Substitutions in a minibinder against a Ferrovibrio thioesterase

A phenylalanine, exposed on a β-strand near a leucine and an isoleucine, marked the site examined on this Ferrovibrio thioesterase. The surrounding strands and loops mixed nonpolar side chains with amides, hydroxyls and charges. The binder was a helical protein of 88 residues.

Target sequence: MTFDPAAAGWKQRSGQGPFTREVGPIWVKREKDGADGSAYALLAEERHTNSRGVVHGGMLMTLADHVLGWMVWDAVDRVACATVSLNNQFIAAVKPGDFLEMRGRIVRQTRSLIFIHGAATVGDRTVLTAEGIWKVLGQG

Starting binder: GRLRLSPSLQERIVERQADATARRFARLNGDPPSALEELRRIFRAQAAAMLESGLEAARSPEDLIVIAAFMGGRLDPELQRELREENR

Computed backbone of the complex, before any changes:
């Protein structure tokens, strides 16, 4: 009946912030090595939806910021970072019951900046693309 | 050291990013090629804002080169040379 991420090899992410308690759980699966080698996911539910019954665009943006931010944070050995810019393109609606997967690729990293692309999918369908710039805060 | 990016280089970077975003969106959304001009216009503002934010965050000429490559795709050797010349 309901998709079970644990049965499909996903684990709940151990991050415990207020976001996870409100909207989660966020699922994670290691797919390859590296700070950007994990996929993250959210099982969409009615509580994530707007008044029209589709997942809020703001919820999708929040997921993108957290997931890509975690990849960046791991890439800089967990030194504090801040989002500089995060552009999103909303491609398709997400509905309750959809298993929303988010993946990223760190494109470049300098001493002070991290550049990342991201995409969210439901099955084979891309529902969101993103581009981001993060800055390193604690190197100075 | 102040970092500089000429208006002409900024325009080129923004246009390349807007075009790339428009093409990706059109492909994924099933839009016809005739929609690309309007999509470029729509995504130009987003590209310009990202460039402005990146420039505010940049600390070195390397940051500028990487911003240009990130926003426009593959780094153009000519663009890379121009950025270095402007920030000597």
């Amino acid at each position: 009946m309901t998709f079970d991420p644990a049965a499909a090899g996903w684990k709940q992410r151990s991050g415990q912030g207020p976001f996870t308690r409100e909207v989660g759980p966020i699922w994670v699966k290691r797919e390859k090595d590296g700070a950007d080698g994990s996929a993250y996911a959210l099982l969409a539910e009615e509580r994530h939806t707007n008044s029209r019954g589709v997942v809020h665009g703001g919820m999708l943006m929040t997921l993108a910021d957290h997931v890509l931010g975690w990849m960046v944070w791991d890439a800089v050995d967990r030194v504090a970072c801040a989002t500089v810019s995060l552009n999103n393109q909303f491609i398709a609606a997400v509905k309750p019951g959809d298993f929303l997967e988010m993946r990223g690729r760190i494109v470049r990293q300098t001493r002070s900046l991290i550049f990342i692309h991201g995409a969210a999918t439901v099955g084979d369908r891309t529902v969101l693309t993103a581009e981001g710039i993060w800055k390193v805060l604690g190197q100075g | 050291g102040r970092l500089r990016l000429s208006p002409s280089l900024q325009e080129r970077i923004v246009e390349r990013q807007a075009d790339a975003t428009a093409r990706r969106f059109a492909r994924l959304n099933g839009d016809p090629p005739s929609a690309l001009e309007e999509l470029r216009r729509i995504f130009r503002a987003q590209a310009a804002a990202m460039l402005e934010s990146g420039l505010e965050a940049a600390r070195s000429p390397e940051d500028l080169i990487v911003i240009a490559a990130f926003m426009g795709g593959r780094l153009d050797p000519e663009l890379q040379r121009e950025l270095r010349e402007e920030n000597r």

All structures and binding outcomes were computed, and however plausible, none was measured. Each step modified the reference, meaning the best design up to that point, and was compared with it.

Step 1. E62L was predicted to be neutral for binding. In binder helix 3, glutamate and leucine both rested against target T110, suggesting that this contact did not need a charge. The starting design remained the reference.

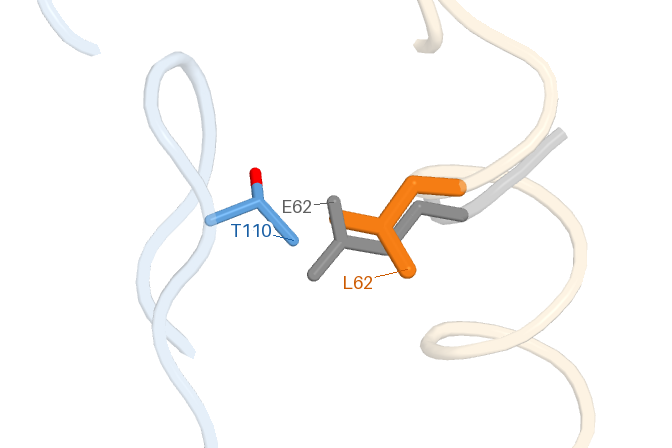
E62L beside target T110, with the old side chain in gray, the new one in orange and the target residue in blue. Each close-up shows one of several predicted models, with close polar atoms joined by dashes; only those that persist from model to model count as bonds in the text.

Step 2. With F43I+R59K, the modelled complex seemed far more loosely bound. F43 in helix 2 had lain against target Q89, while loop residue R59 only grazed target S112. The variant could not be placed reliably. Losing the flat ring against Q89 was a plausible cause, but neither substitution was tested alone.

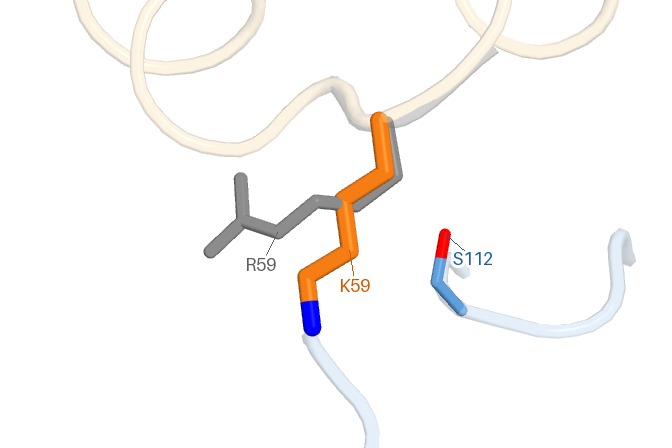
R59K, shown with target S112.

Step 3. In the V66L+I67V variant, predicted binding was weaker than in the reference. In helix 3, L66 preserved valine's contacts with target R108, T110 and F115, whereas the shorter V67 kept target F115 but lost L113. Thinner coverage of this hydrophobic patch may have contributed, although the two effects were not separated.

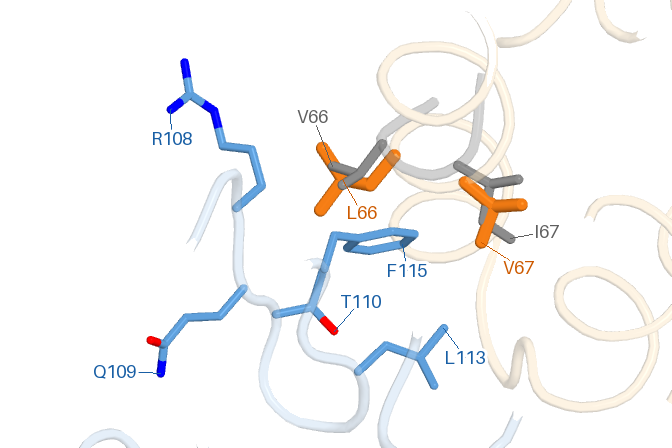
V66L+I67V, shown with target R108, T110, L113 and F115.

Step 4. I67Y was predicted to be strongly destabilizing for binding. Isoleucine had fitted against target L113 and F115, and tyrosine yielded no dependable bound structure. The patch probably could not accommodate a larger, hydroxyl-bearing ring here.

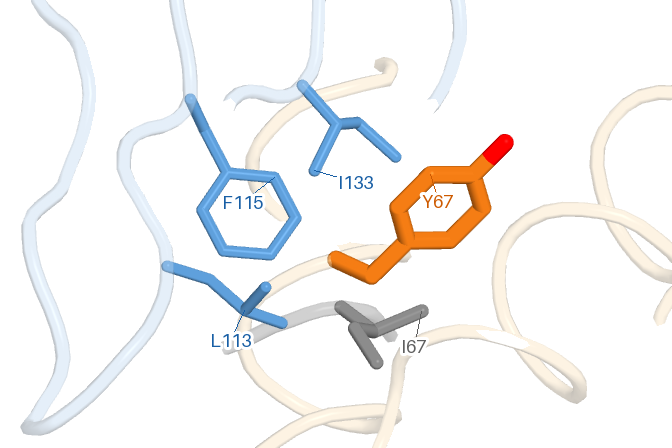
I67Y among target L113, F115 and I133.

Step 5. With Q46L, the computed complex appeared much less tightly bound. Q46 in helix 2 had formed hydrogen bonds with target N87, Q89 and the backbone of N88. Leucine's side chain can neither donate nor accept such bonds, which likely explained why the variant's placement was uncertain.

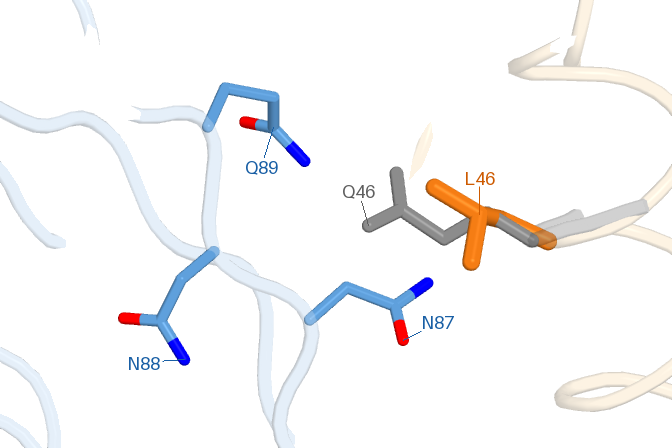
Q46L laid onto the reference pose, with target N87, N88 and Q89.

Step 6. In the L28S+F70Y variant, predicted attachment was far weaker than in the reference. L28 in helix 1 had covered target I91 and T126, and F70 in helix 3 had nestled among target V107, F115, I116, H117 and E131. No reliable arrangement emerged. Lost nonpolar bulk at 28 or a crowded hydroxyl at 70 could each have been responsible.

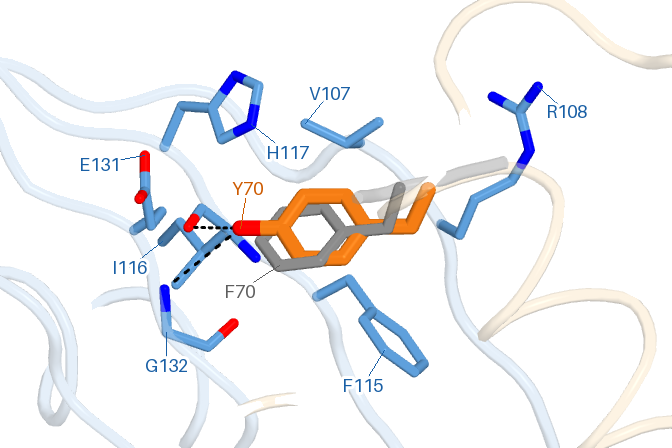
F70Y among target V107, F115, I116, H117 and E131.

Step 7. R59G was predicted to stabilize binding. The loop arginine had only brushed target S112, and glycine made no persistent contact, so contacts did not explain the gain. Glycine's backbone freedom may have suited the turn between helices. This variant became the reference.

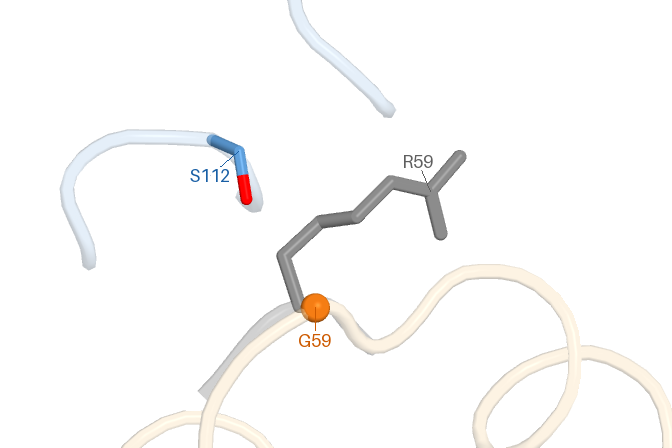
R59G beside target S112.

Step 8. With M50L, the modelled complex seemed far looser. Methionine had reached from helix 2 across target S85, N87, E131 and I133, but leucine touched only I133. Binder Q17 also lost a hydrogen bond to target E131. The branched side chain apparently lacked methionine's flexible reach across the strands.

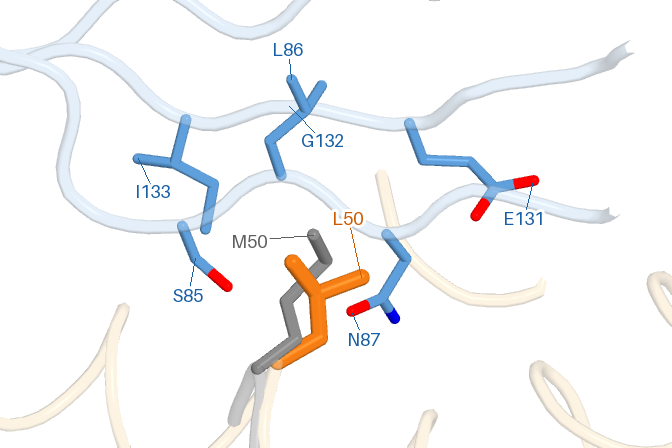
M50L, shown with target S85, N87, E131 and I133.

Step 9. In the Q46E variant, computed binding was weaker than in the reference. Glutamate retained the bonds to target N87 and Q89, but lost the one to the N88 backbone and sat close to the negative charge of target E131. Both the missing amide donor and charge repulsion probably counted against it.

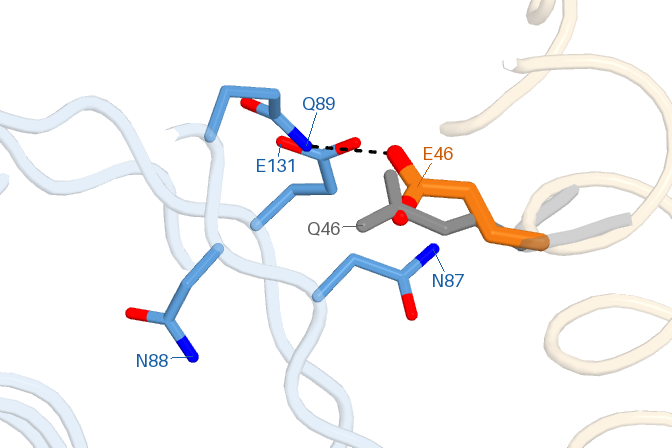
Q46E among target N87, N88, Q89 and E131.

Step 10. N29R had a stabilizing effect on predicted binding. In helix 1, asparagine had scarcely reached target I91, whereas arginine lay against it and hydrogen-bonded to its backbone. Binder F25 gained contact with target Q89, although binder Q17 lost its bond to target E131. The longer side chain seemed to secure this edge of the interface, and was carried forward.

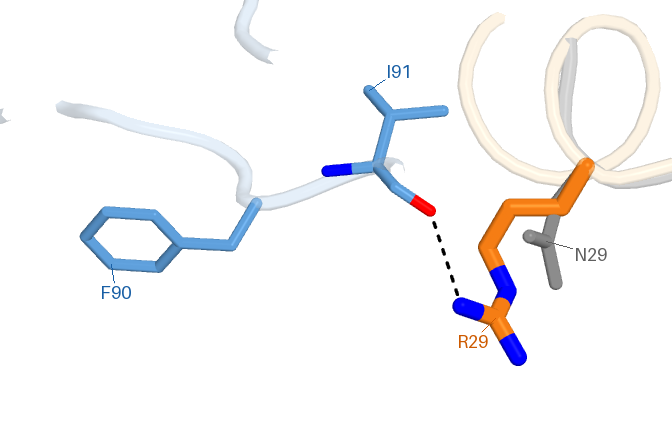
N29R beside target F90 and I91.

Step 11. With L28H+S53V, the complex was expected to be far more loosely bound. L28 had contacted target I91 and T126, while S53 in helix 2 had skimmed target V84 and S85. The variant had no trustworthy pose. As in step 6, a more polar residue had replaced L28, but a second substitution again prevented attribution.

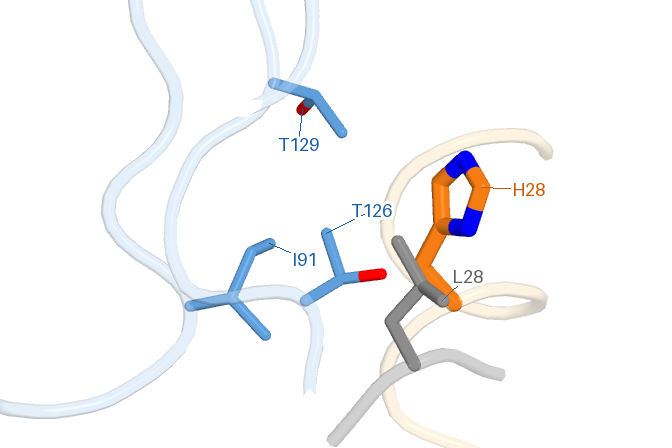
L28H laid onto the reference pose, with target I91, T126 and T129.

Step 12. In the Q17H variant, predicted binding was about as strong as in the reference. Both helix 1 side chains made only marginal contact with target E131, consistent with a peripheral role. Binder F70 lost contact with target I133 at no evident cost. The substitution was not retained.

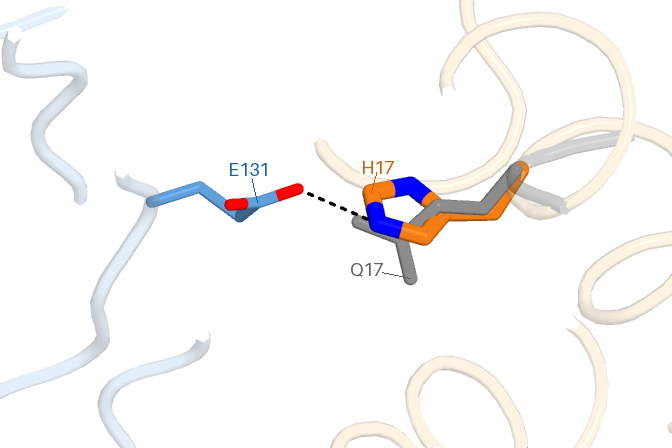
Q17H beside target E131.

Step 13. A57L was computed to be strongly destabilizing for binding. Alanine in helix 2 had touched target V84 and made a backbone hydrogen bond with K135; leucine instead met target L113 and I133. Binder D63 gained a salt bridge to target R108, but binder T21 lost its contact with target Q89, and binder R24 its bond to Q89 and its packing against T129. The added bulk apparently shifted the whole binder.

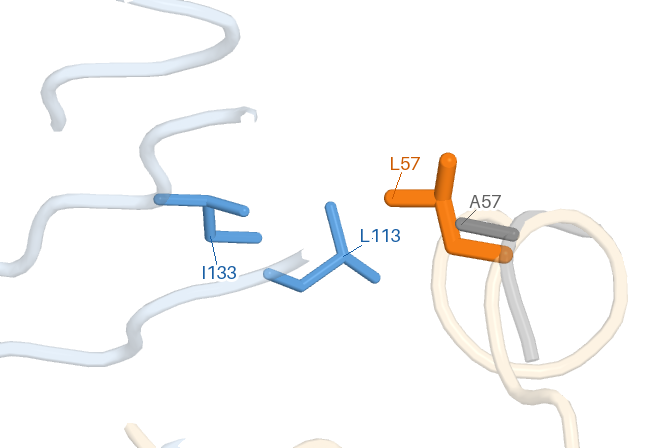
A57L with target L113 and I133, the old binder laid onto the new pose.

Step 14. With M50S, the modelled complex appeared much more loosely held. Serine hydrogen-bonded to target S85 and N87 but gave up methionine's packing, and binder Q46 lost its backbone hydrogen bond with N87. Together with step 8, this suggested that the position needed a long side chain spanning the sheet.

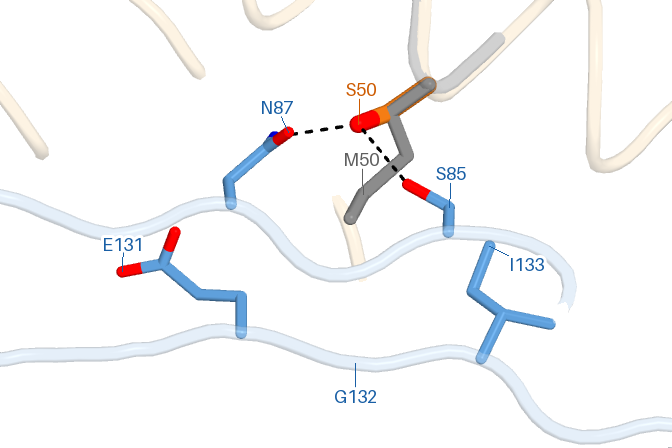
M50S among target S85, N87, E131 and I133.

Step 15. In the R24T variant, predicted binding was far weaker than in the reference. From helix 1, arginine had hydrogen-bonded to target Q89, leaned on T129 and formed a salt bridge with E131. Threonine held no lasting contact, presumably because it was short and uncharged.

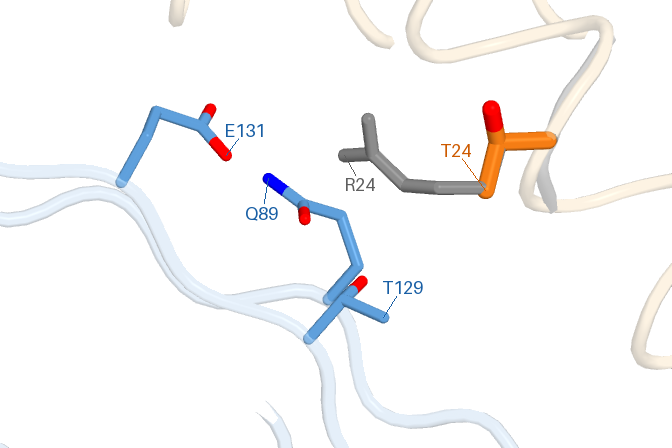
R24T, shown with target Q89, T129 and E131.

Step 16. E62Y was predicted to destabilize binding greatly. Tyrosine touched target T110, as glutamate and the tolerated leucine of step 1 had done. The contacts left this result unexplained.

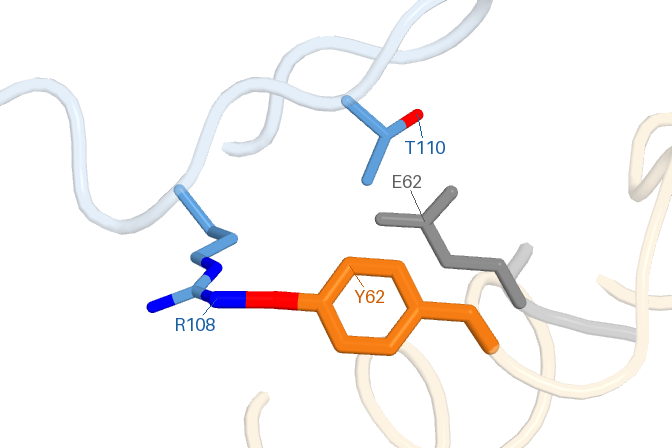
E62Y beside target R108 and T110.

Step 17. With V66Q+L83I, the computed complex seemed more tightly bound. Q66 kept valine's packing against target T110 and F115 and now hydrogen-bonded to target R108. Binder A69 gained contact with R108, while binder E62 left T110. Position 83, in helix 4, had no consistent target contact before or after. The new hydrogen bond was a plausible contributor but was not isolated, and both substitutions entered the reference.

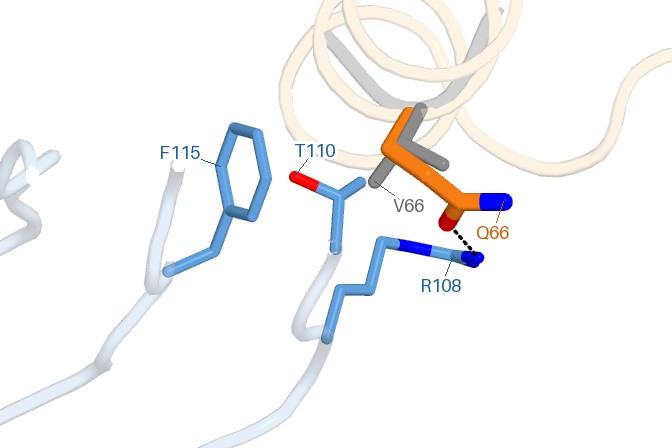
V66Q among target R108, T110 and F115.

Step 18. In the A47Q+Q66H variant, predicted attachment was far weaker than in the reference. A47 in helix 2 had lightly touched target N87, and Q66 had engaged target R108, T110 and F115. The bound geometry could not be assigned with confidence. Crowding at 47, loss of glutamine's hydrogen bond at 66, or both may have been at fault.

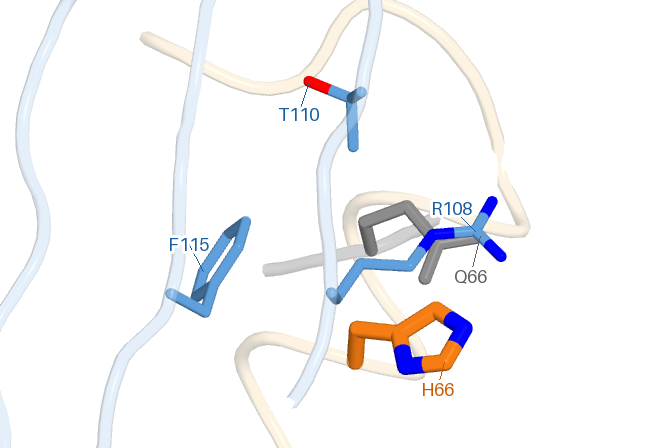
Q66H, shown with target R108, T110 and F115.

The best design overall came from step 17 and carried N29R+R59G+V66Q+L83I. Its interface was modelled with confidence, and its predicted binding was far better than that of the start.

Final binder: GRLRLSPSLQERIVERQADATARRFARLRGDPPSALEELRRIFRAQAAAMLESGLEAAGSPEDLIQIAAFMGGRLDPELQREIREENR

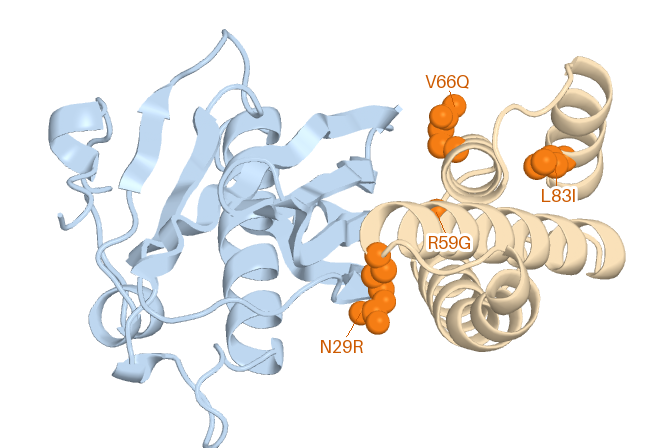
The whole final complex, with the target in pale blue, the binder in pale orange and side chains differing from the start as orange spheres.

The predictions favored a binder that engaged this target with three helices. In helix 1, they favored long, basic hydrogen-bond donors: R24 for target Q89 and E131, and R29 for the backbone of target I91. In helix 2, they preferred a neutral amide at 46 along target N87 to Q89, flexible methionine at 50 across the strands, and small alanine at 57, followed by glycine at loop position 59. In helix 3, they favored isoleucine at 67 against target L113 and F115, while D63, never varied, bonded to target T110 and S112. Support for nonpolar L28, aromatic F43 and F70, and the Q66 amide in the binder came only from paired substitutions. The predictions argued against bulky replacements at 57, tyrosine at 62 or 67, negative charge or lost hydrogen bonding at 46, and shorter side chains at 24 or 50.